# A helical minibinder against a Halanaerobiaceae outer membrane beta-barrel protein

A phenylalanine on one of the target's strands marks this site, with other hydrophobic side chains nearby and many acidic ones around them. The target is an outer membrane beta-barrel protein from Halanaerobiaceae, possibly one domain of it, and the binder has 85 residues. All structures are models, and every effect on binding is predicted from them rather than measured.

Target sequence: MSVSALAPFNVKVGMDFSGEFTFEEEPVSISADIKNGFTIAGEYVVPYSDEIDFGIGLAYQFARSFDEVGANEDATFSFVPIYGVAKYNIEQFYVLGQLGYNMFNTSEEFTGDLKTEGGLYYGVGGGIKIAENIFAEILYSANNGKLTDDVDELKVNNSQISAMVGFSF

Starting binder: SREALEKELEEIIEEFGEEDQEVARDLLRFAKKSKSKKMFEVVFQAGKSNVLKSALDDPDYPAENAKVRPVLERFYKVLERFFDA

Predicted structure:
């Protein structure tokens, strides 16, 4: 008997914090702290076995700016992950993994006319069913992308912790 | 020559205060690897180097930046030549 018998559609909203944005050009890595953000996600999750649920999800990580002294608040970035999700249920608790791909978007004030490319998305976390159709979740996630022009590319990574509340229906 | 400009940049870095020297070294290390000045500018404005970028671009930024600005202007001018070399 699956204790993960939530209705298959859910919506999650949450706050993103402890964010870090990293520019990578081996062996050099330069990081920046980022302001807290907001995420909304929709998922379709169905039982696979008594303990395991599988699903797919789409999230929008709203535009954020850098949390550095003097940083331009209009220099922003956002990510749109599309992912598979697996949940392992233990009574009212669960752990989860997410794996997918994200679109990467930036404002002109951040990257000008450089092109953006998406990349690997992944997350790990856990949560608790608060009520029949309500759950709370903590998620660590990472977004990969690139900035490109005619001559070069620059890899980026964004990571954060999210505190989410979800509603199933 | 690119080697001469790199040496000049290393000498300018020593003129920064101690906490700014490491930031400037990271910028030089990144500039040595990058083929794109546009990408350097993105990193310069966004990372921990942003305090230096602000001192360069904004004359009204806090008065404590006034001491670093002359060194930073020289650093950036030579760095532009380094990208062109």
């Amino acid at each position: 008997m699956s204790v993960s018998a939530l209705a298959p559609f859910n919506v999650k909203v949450g706050m993103d914090f402890s964010g870090e944005f990293t520019f990578e050009e081996e062996p050099v890595s330069i990081s920046a702290d980022i302001k807290n953000g907001f995420t909304i996600a929709g998922e379709y999750v169905v039982p696979y076995s008594d303990e395991i649920d599988f699903g797919i999800g789409l999230a929008y990580q709203f535009a954020r700016s850098f949390d550095e002294v003097g940083a331009n608040e209009d220099a922003t970035f956002s990510f749109v992950p599309i992912y598979g999700v697996a949940k392992y249920n233990i009574e009212q608790f669960y752990v989860l993994g997410q794996l997918g791909y994200n679109m990467f978007n930036t404002s002109e004030e951040f990257t000008g006319d450089l092109k953006t490319e998406g990349g690997l998305y992944y997350g790990v976390g856990g949560g608790i069913k608060i009520a029949e159709n309500i759950f709370a979740e903590i998620l660590y996630s990472a977004n990969n992308g690139k900035l490109t022009d005619d001559v070069d590319e620059l890899k980026v990574n964004n990571s954060q912790i999210s505190a989410m509340v979800g509603f199933s229906f | 020559s690119r080697e001469a400009l790199e040496k000049e940049l290393e000498e300018i870095i020593e003129e920064f205060g101690e906490e700014d020297q490491e930031v400037a070294r990271d910028l030089l290390r990144f500039a040595k690897k990058s083929k794109s000045k546009k990408m350097f500018e993105v990193v310069f404005q966004a990372g921990k180097s942003n305090v230096l970028k602000s001192a360069l671009d904004d004359p009204d930024y806090p008065a404590e930046n006034a001491k670093v600005r002359p060194v930073l202007e020289r650093f950036y001018k030579v760095l532009e030549r380094f990208f062109d070399a």

The phenylalanine is target F23. Binder helix 3 lies against it, helix 2 runs past target E25 and V28, and the loop between them meets target D149 and D152. Mutations are always in the binder, and each variant is built on the incumbent, the best design so far.

## F30E/K35R/G47N/Y61E

Binder F30 rests on target E25 and L154, K35 makes a backbone hydrogen bond to target D152, G47 grazes target I30, and Y61 has no steady contact. Should these mutations be made, predicted recognition of the target deteriorates sharply.

The model finds no reliable binding pose, so there are no new contacts to read. Replacing a ring with a carboxylate beside target E25 is a plausible cause, but the four mutations cannot be separated.

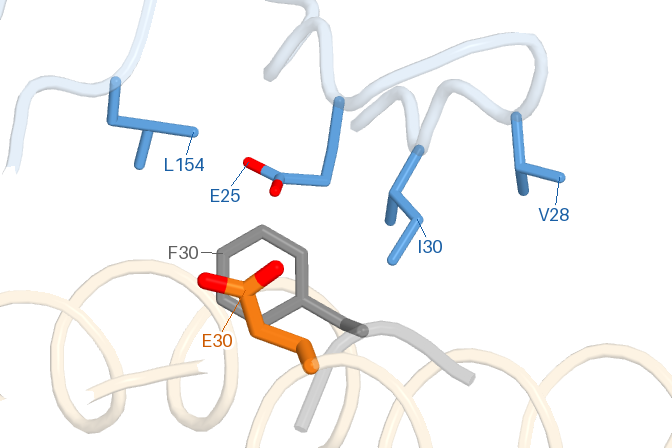
F30E near target E25, V28, I30 and L154, with the old side chain gray, the new one orange and target residues blue. In every panel, a dashed line is a polar contact in that particular model; only those that persist from model to model count as bonds in the text.

## K33R/G47F

In the starting design, binder K33 lies against target E25, and G47 only brushes target I30. I'd call K33R/G47F a big predicted winner for binding, and it becomes the incumbent.

R33 forms a salt bridge with target E25 and a hydrogen bond to the E26 backbone, a double role that suits arginine's several donors. F47 still hardly reaches the target, but helix 3 gains contacts further along: Q45 and S49 with target F66, and L52 with target E68. Either mutation could contribute.

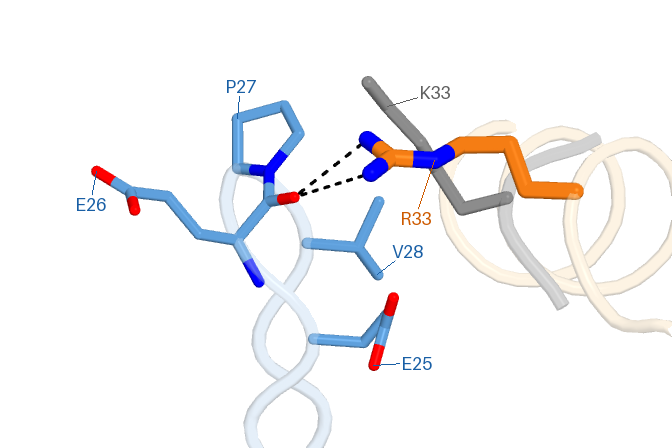
K33R beside target E25, E26, P27 and V28.

## F47Y/N50Q

Binder F47 skims target I30, and N50 hydrogen-bonds to the target S31 backbone. In this variant, predicted recognition is far poorer than in the incumbent.

Y47 has no steady contact, Q50 loses the hydrogen bond, and binder Q45 and S49 come off target F66. Both replacements are larger and polar at the tip, so they may keep this part of the helix from settling.

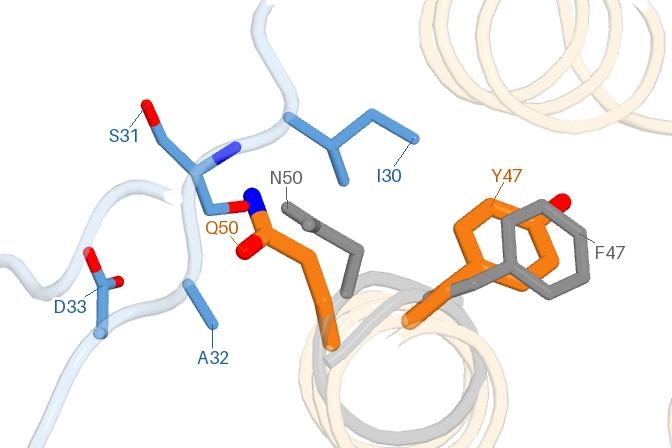
N50Q and F47Y near target I30, S31, A32 and D33.

## M39D/Y61A

Binder M39 nestles among target L114, T148, D152, E153 and L154, while Y61 grazes target V69. The modelled interaction loses strength against the incumbent.

D39 keeps its packing on target L154 but brings a negative charge close to target D149 and D152. Repulsion and lost hydrophobic contact are likelier causes than A61, which gives up very little.

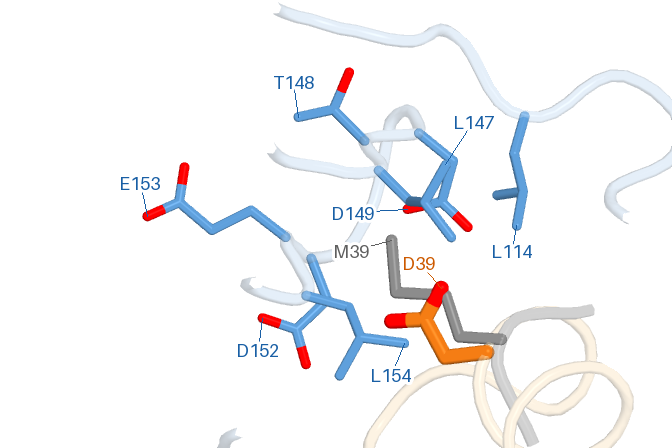
M39D among target L114, L147, D149, D152 and L154.

## R33N/V42G

Binder R33 holds target E25 and the E26 backbone, and V42 sits against target F23, F110 and T111. Incorporating R33N/V42G is expected to reduce affinity greatly.

N33 makes neither of arginine's polar bonds, and G42 scarcely reaches the target. Glycine probably leaves a gap beside the two rings and may loosen the helix, though either mutation could account for the loss.

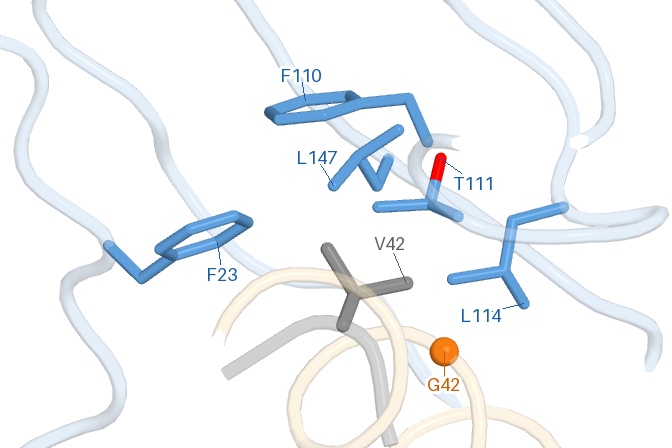
V42G facing target F23, F110, T111 and L114.

## V23T/S49A

Binder V23 has no steady contact, while S49 touches target F66 and E68, hydrogen-bonding to the latter through both side chain and backbone. Should V23T/S49A be made, predicted recognition continues essentially unaltered, so the incumbent stays.

T23 just reaches target I30. A49 retains the packing and the backbone bond, which suggests the serine hydroxyl adds little.

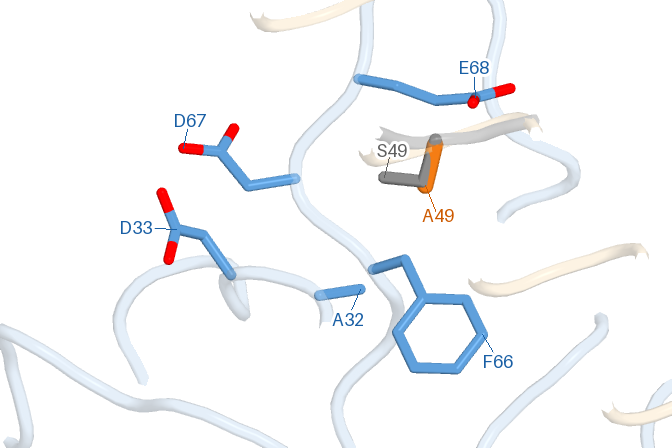
S49A near target F66, D67 and E68.

## K48R/N65Y

Binder K48 lightly touches target E68, and N65 makes no steady contact. I'd call K48R/N65Y neutral for predicted binding, and neither mutation is kept.

R48 gains a salt bridge with target E68, while Y65 stays clear of the target. Binder K35 and R69 lose hydrogen bonds and L52 leaves target E68, perhaps cancelling any benefit.

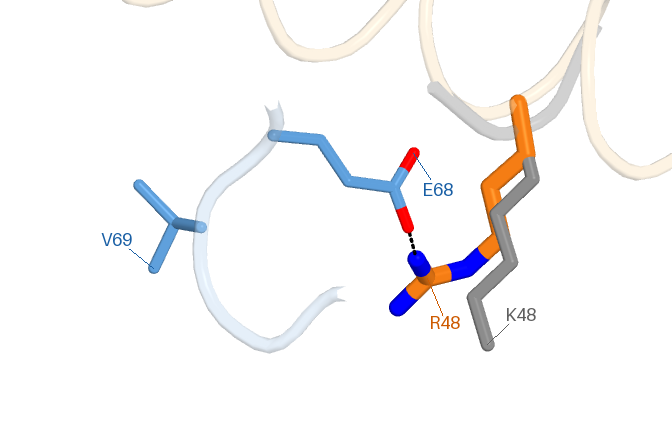
K48R beside target E68 and V69.

## R33Y/V42N

Binder R33 bonds to target E25 and E26, and V42 contacts target F23, F110 and T111. In the R33Y/V42N variant, computed recognition is much poorer than in the incumbent.

Y33 only brushes target E25. N42 no longer packs against target F110, and binder Q45 loses its hydrogen bond to that residue's backbone. An amide may fit poorly among the rings, but the missing charge at 33 again confounds the reading.

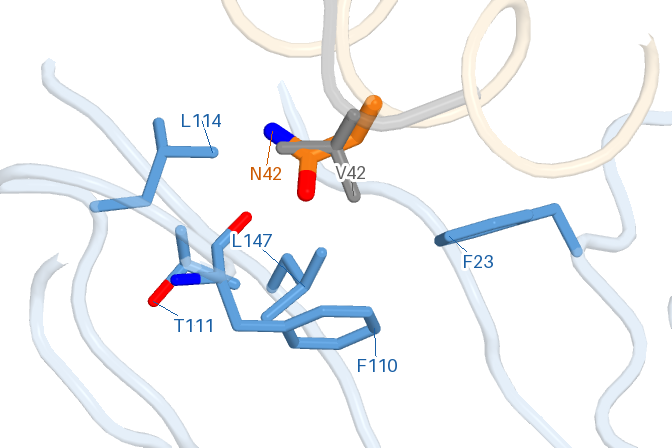
V42N facing target F23, F110 and T111.

## V42F/L56F

Binder V42 occupies the space by target F23, F110 and T111, and L56 leans on target V69. The modelled interaction loses a great deal of strength against the incumbent.

F42 reaches further, adding target F21 and L147, but F56 has no steady contact and binder K53 loses its salt bridge to target D67. The ring at 42 may be too bulky for the helix to seat properly, despite touching more of the target.

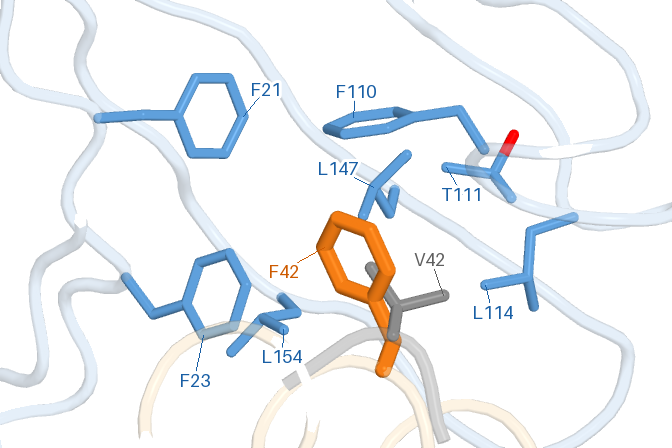
V42F among target F21, F23, F110, T111 and L147.

## K35F/L56F

Binder K35 makes its backbone hydrogen bond to target D152, and L56 contacts target V69. Incorporating K35F/L56F is predicted to reduce affinity.

F35 lies against target E25 and D152 without that bond, and removes a positive charge from an acidic neighborhood. F56 again leaves target V69. The shared L56F may hurt both variants, and the milder loss here hints that V42F carries a cost of its own.

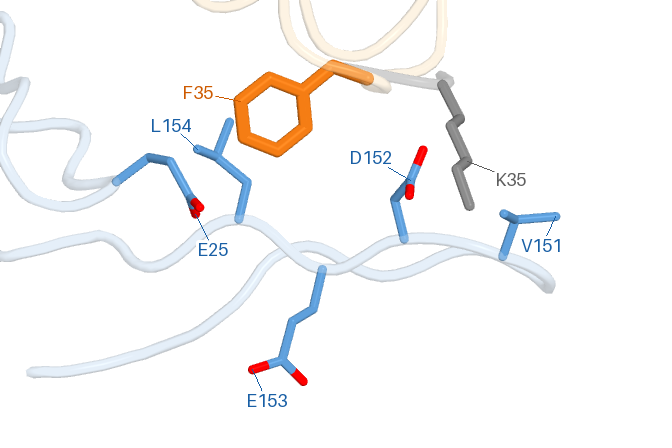
K35F near target E25, V151 and D152.

## R33K/M39L/S49A/N50A

Binder R33 bonds to target E25 and E26, M39 lies between target L114 and L154, S49 meets target F66 and E68, and N50 bonds to the target S31 backbone. Should all four mutations be made, expected recognition remains about the same, and the incumbent stands.

K33 keeps the bond to target E26 without the salt bridge, and L39 packs much as methionine does, reaching target L147. Both alanines give up hydrogen bonds. Since lysine is tolerated here, the earlier K33R/G47F gain cannot simply be assigned to arginine.

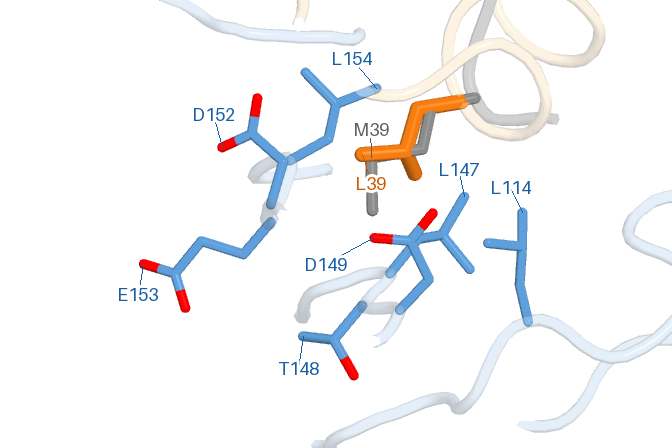
M39L among target L114, L147, D152, E153 and L154.

## D26E/L27R

On helix 2, binder D26 touches target V28, and L27 touches target I30. I'd call D26E/L27R a heavy predicted loser for binding.

Both new side chains lie against target I30, while binder V43 loses its contact there and R33 its bond to target E26. Two long, charged residues probably make poor cover for an isoleucine and may shift the helices.

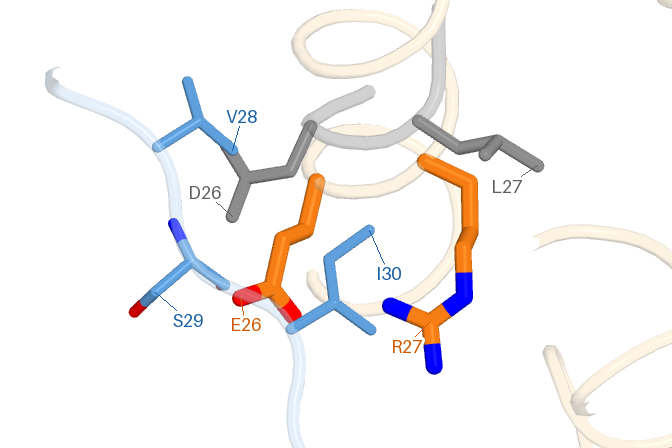
D26E and L27R against target V28, S29 and I30.

## S34L/A46G

Binder S34, in the loop, grazes target D152, and A46 sits on target F23 and F66. In the S34L/A46G variant, predicted recognition is improved over the incumbent, which it replaces.

L34 packs against target D152, while G46 only skims the surface. Binder F30 gains target F23 and E24, and binder V23 reaches target I30, although K38 loses its salt bridge to target D113. Removing the methyl at 46 may let the helices settle differently, but neither mutation is tested alone.

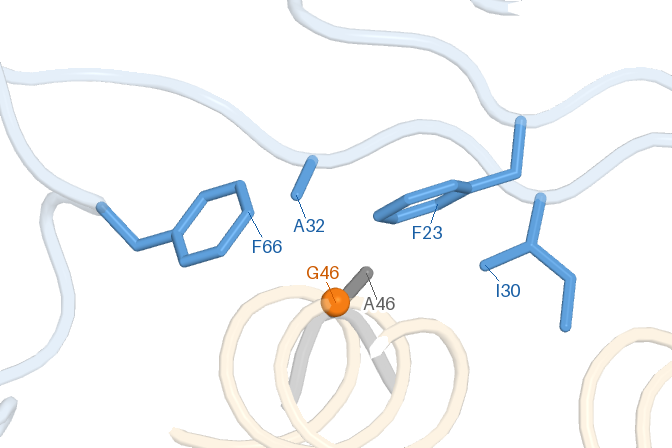
A46G over target F23, I30, A32 and F66.

## D26N/M39L/V42T/N65Y

Binder D26 touches target V28, M39 lies among target L114, L147 and L154, V42 meets target F23, F110 and T111, and N65 has no steady contact. The modelled interaction gains strength over the incumbent, and all four mutations carry forward.

N26 sheds a negative charge, adds contact with target I30 and hydrogen-bonds to the target S29 backbone. T42 keeps valine's branched shape against both rings and bonds to the target F110 backbone. L39 preserves the hydrophobic packing, and Y65 grazes target V69. Binder K38 and K53 also form salt bridges with target D113 and D33, respectively.

M39L and N65Y appeared earlier in neutral variants, so D26N and V42T are the likelier contributors, though neither is isolated.

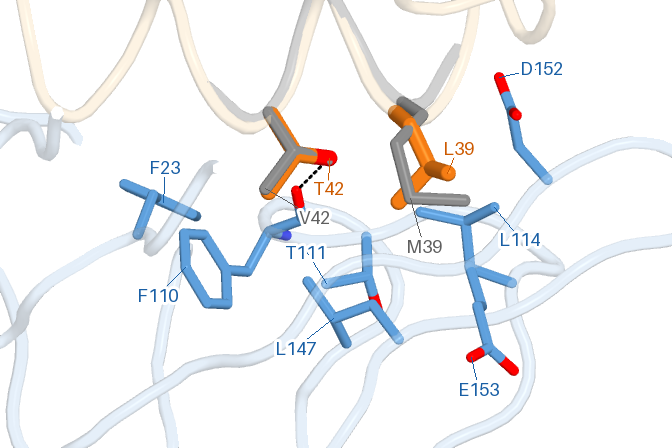
M39L and V42T against target F23, F110, L114, L147 and D152.

## F47A/N50A

Binder F47 now packs against target I30, and N50 bonds to the target S31 backbone. Incorporating F47A/N50A is not expected to alter affinity appreciably, so the incumbent remains.

A47 still contacts target I30, and A50 rests on target A32. Neither the ring nor the hydrogen bond seems essential here, which points to poor fit, more than a lost bond, in F47Y/N50Q.

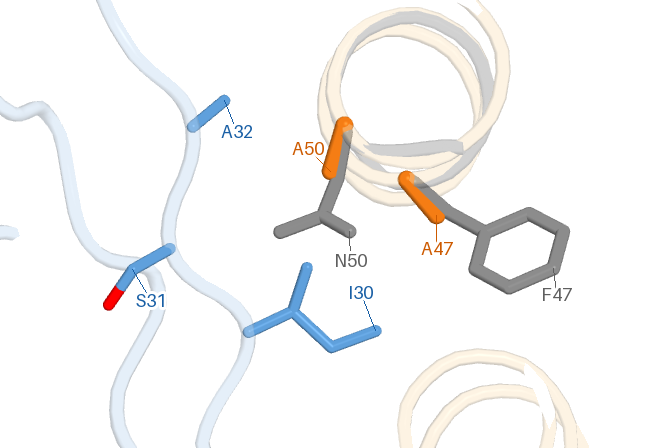
N50A and F47A near target I30, S31 and A32.

## R29E/S49A

Binder R29 lies against target V28, and S49 against target F66. Should R29E/S49A be made, predicted recognition continues much as before, and the mutations are not adopted.

Both contacts persist, although binder S36 lets go of target D152. Position 29 probably packs through the aliphatic stem that arginine and glutamate share, making its charge unimportant.

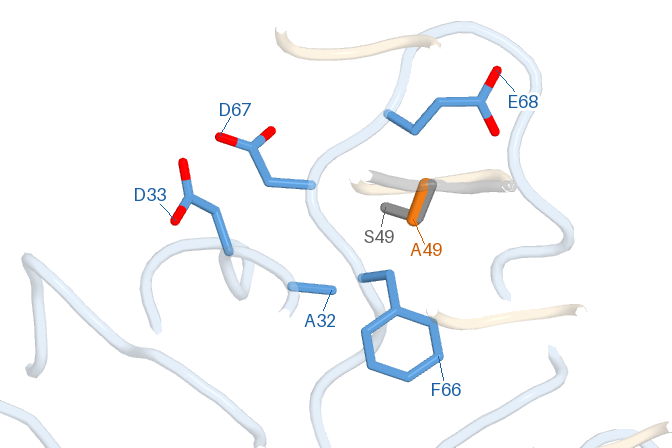
S49A near target A32, D33, F66, D67 and E68.

## The final design and what the target favors

The best design carries D26N/K33R/S34L/M39L/V42T/A46G/G47F/N65Y. Its modelled pose is confident, and it is predicted to bind far better than the starting design.

Final binder: SREALEKELEEIIEEFGEEDQEVARNLLRFAKRLKSKKLFETVFQGFKSNVLKSALDDPDYPAEYAKVRPVLERFYKVLERFFDA

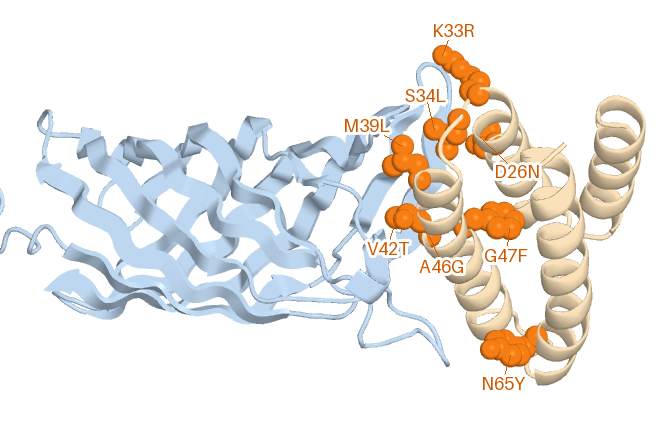
The whole final complex, with the target pale blue, the binder pale orange and side chains that differ from the start as orange spheres.

Most evidence comes from combined mutations, so preferences at single positions are inferences. The predictions favor a close-fitting, mostly hydrophobic core. Binder F30 spreads over target F23, I30 and L154, and methionine or leucine at 39 packs between target L114 and L154. Position 42 suits a small branched residue, valine or threonine, against target F23 and F110. Position 46 works small, while binder L27 covers target I30 and L56 covers target V69.

Around that core, the models favor positive charges and hydrogen bonds to the target backbone: arginine or lysine at 33 by target E25 and E26, binder K38 by target D113, binder K53 by target D33 and D67, and a neutral amide at 26 by target S29. Positions 47, 49 and 50 accept alanine, and 29 accepts either charge.

The predictions disfavor variants with acids at 30 or 39, long charged side chains over target I30, or glycine, asparagine or phenylalanine at 42. They also disfavor those that remove the positive charge at 33, put phenylalanine at 56, or enlarge 47 and 50 together.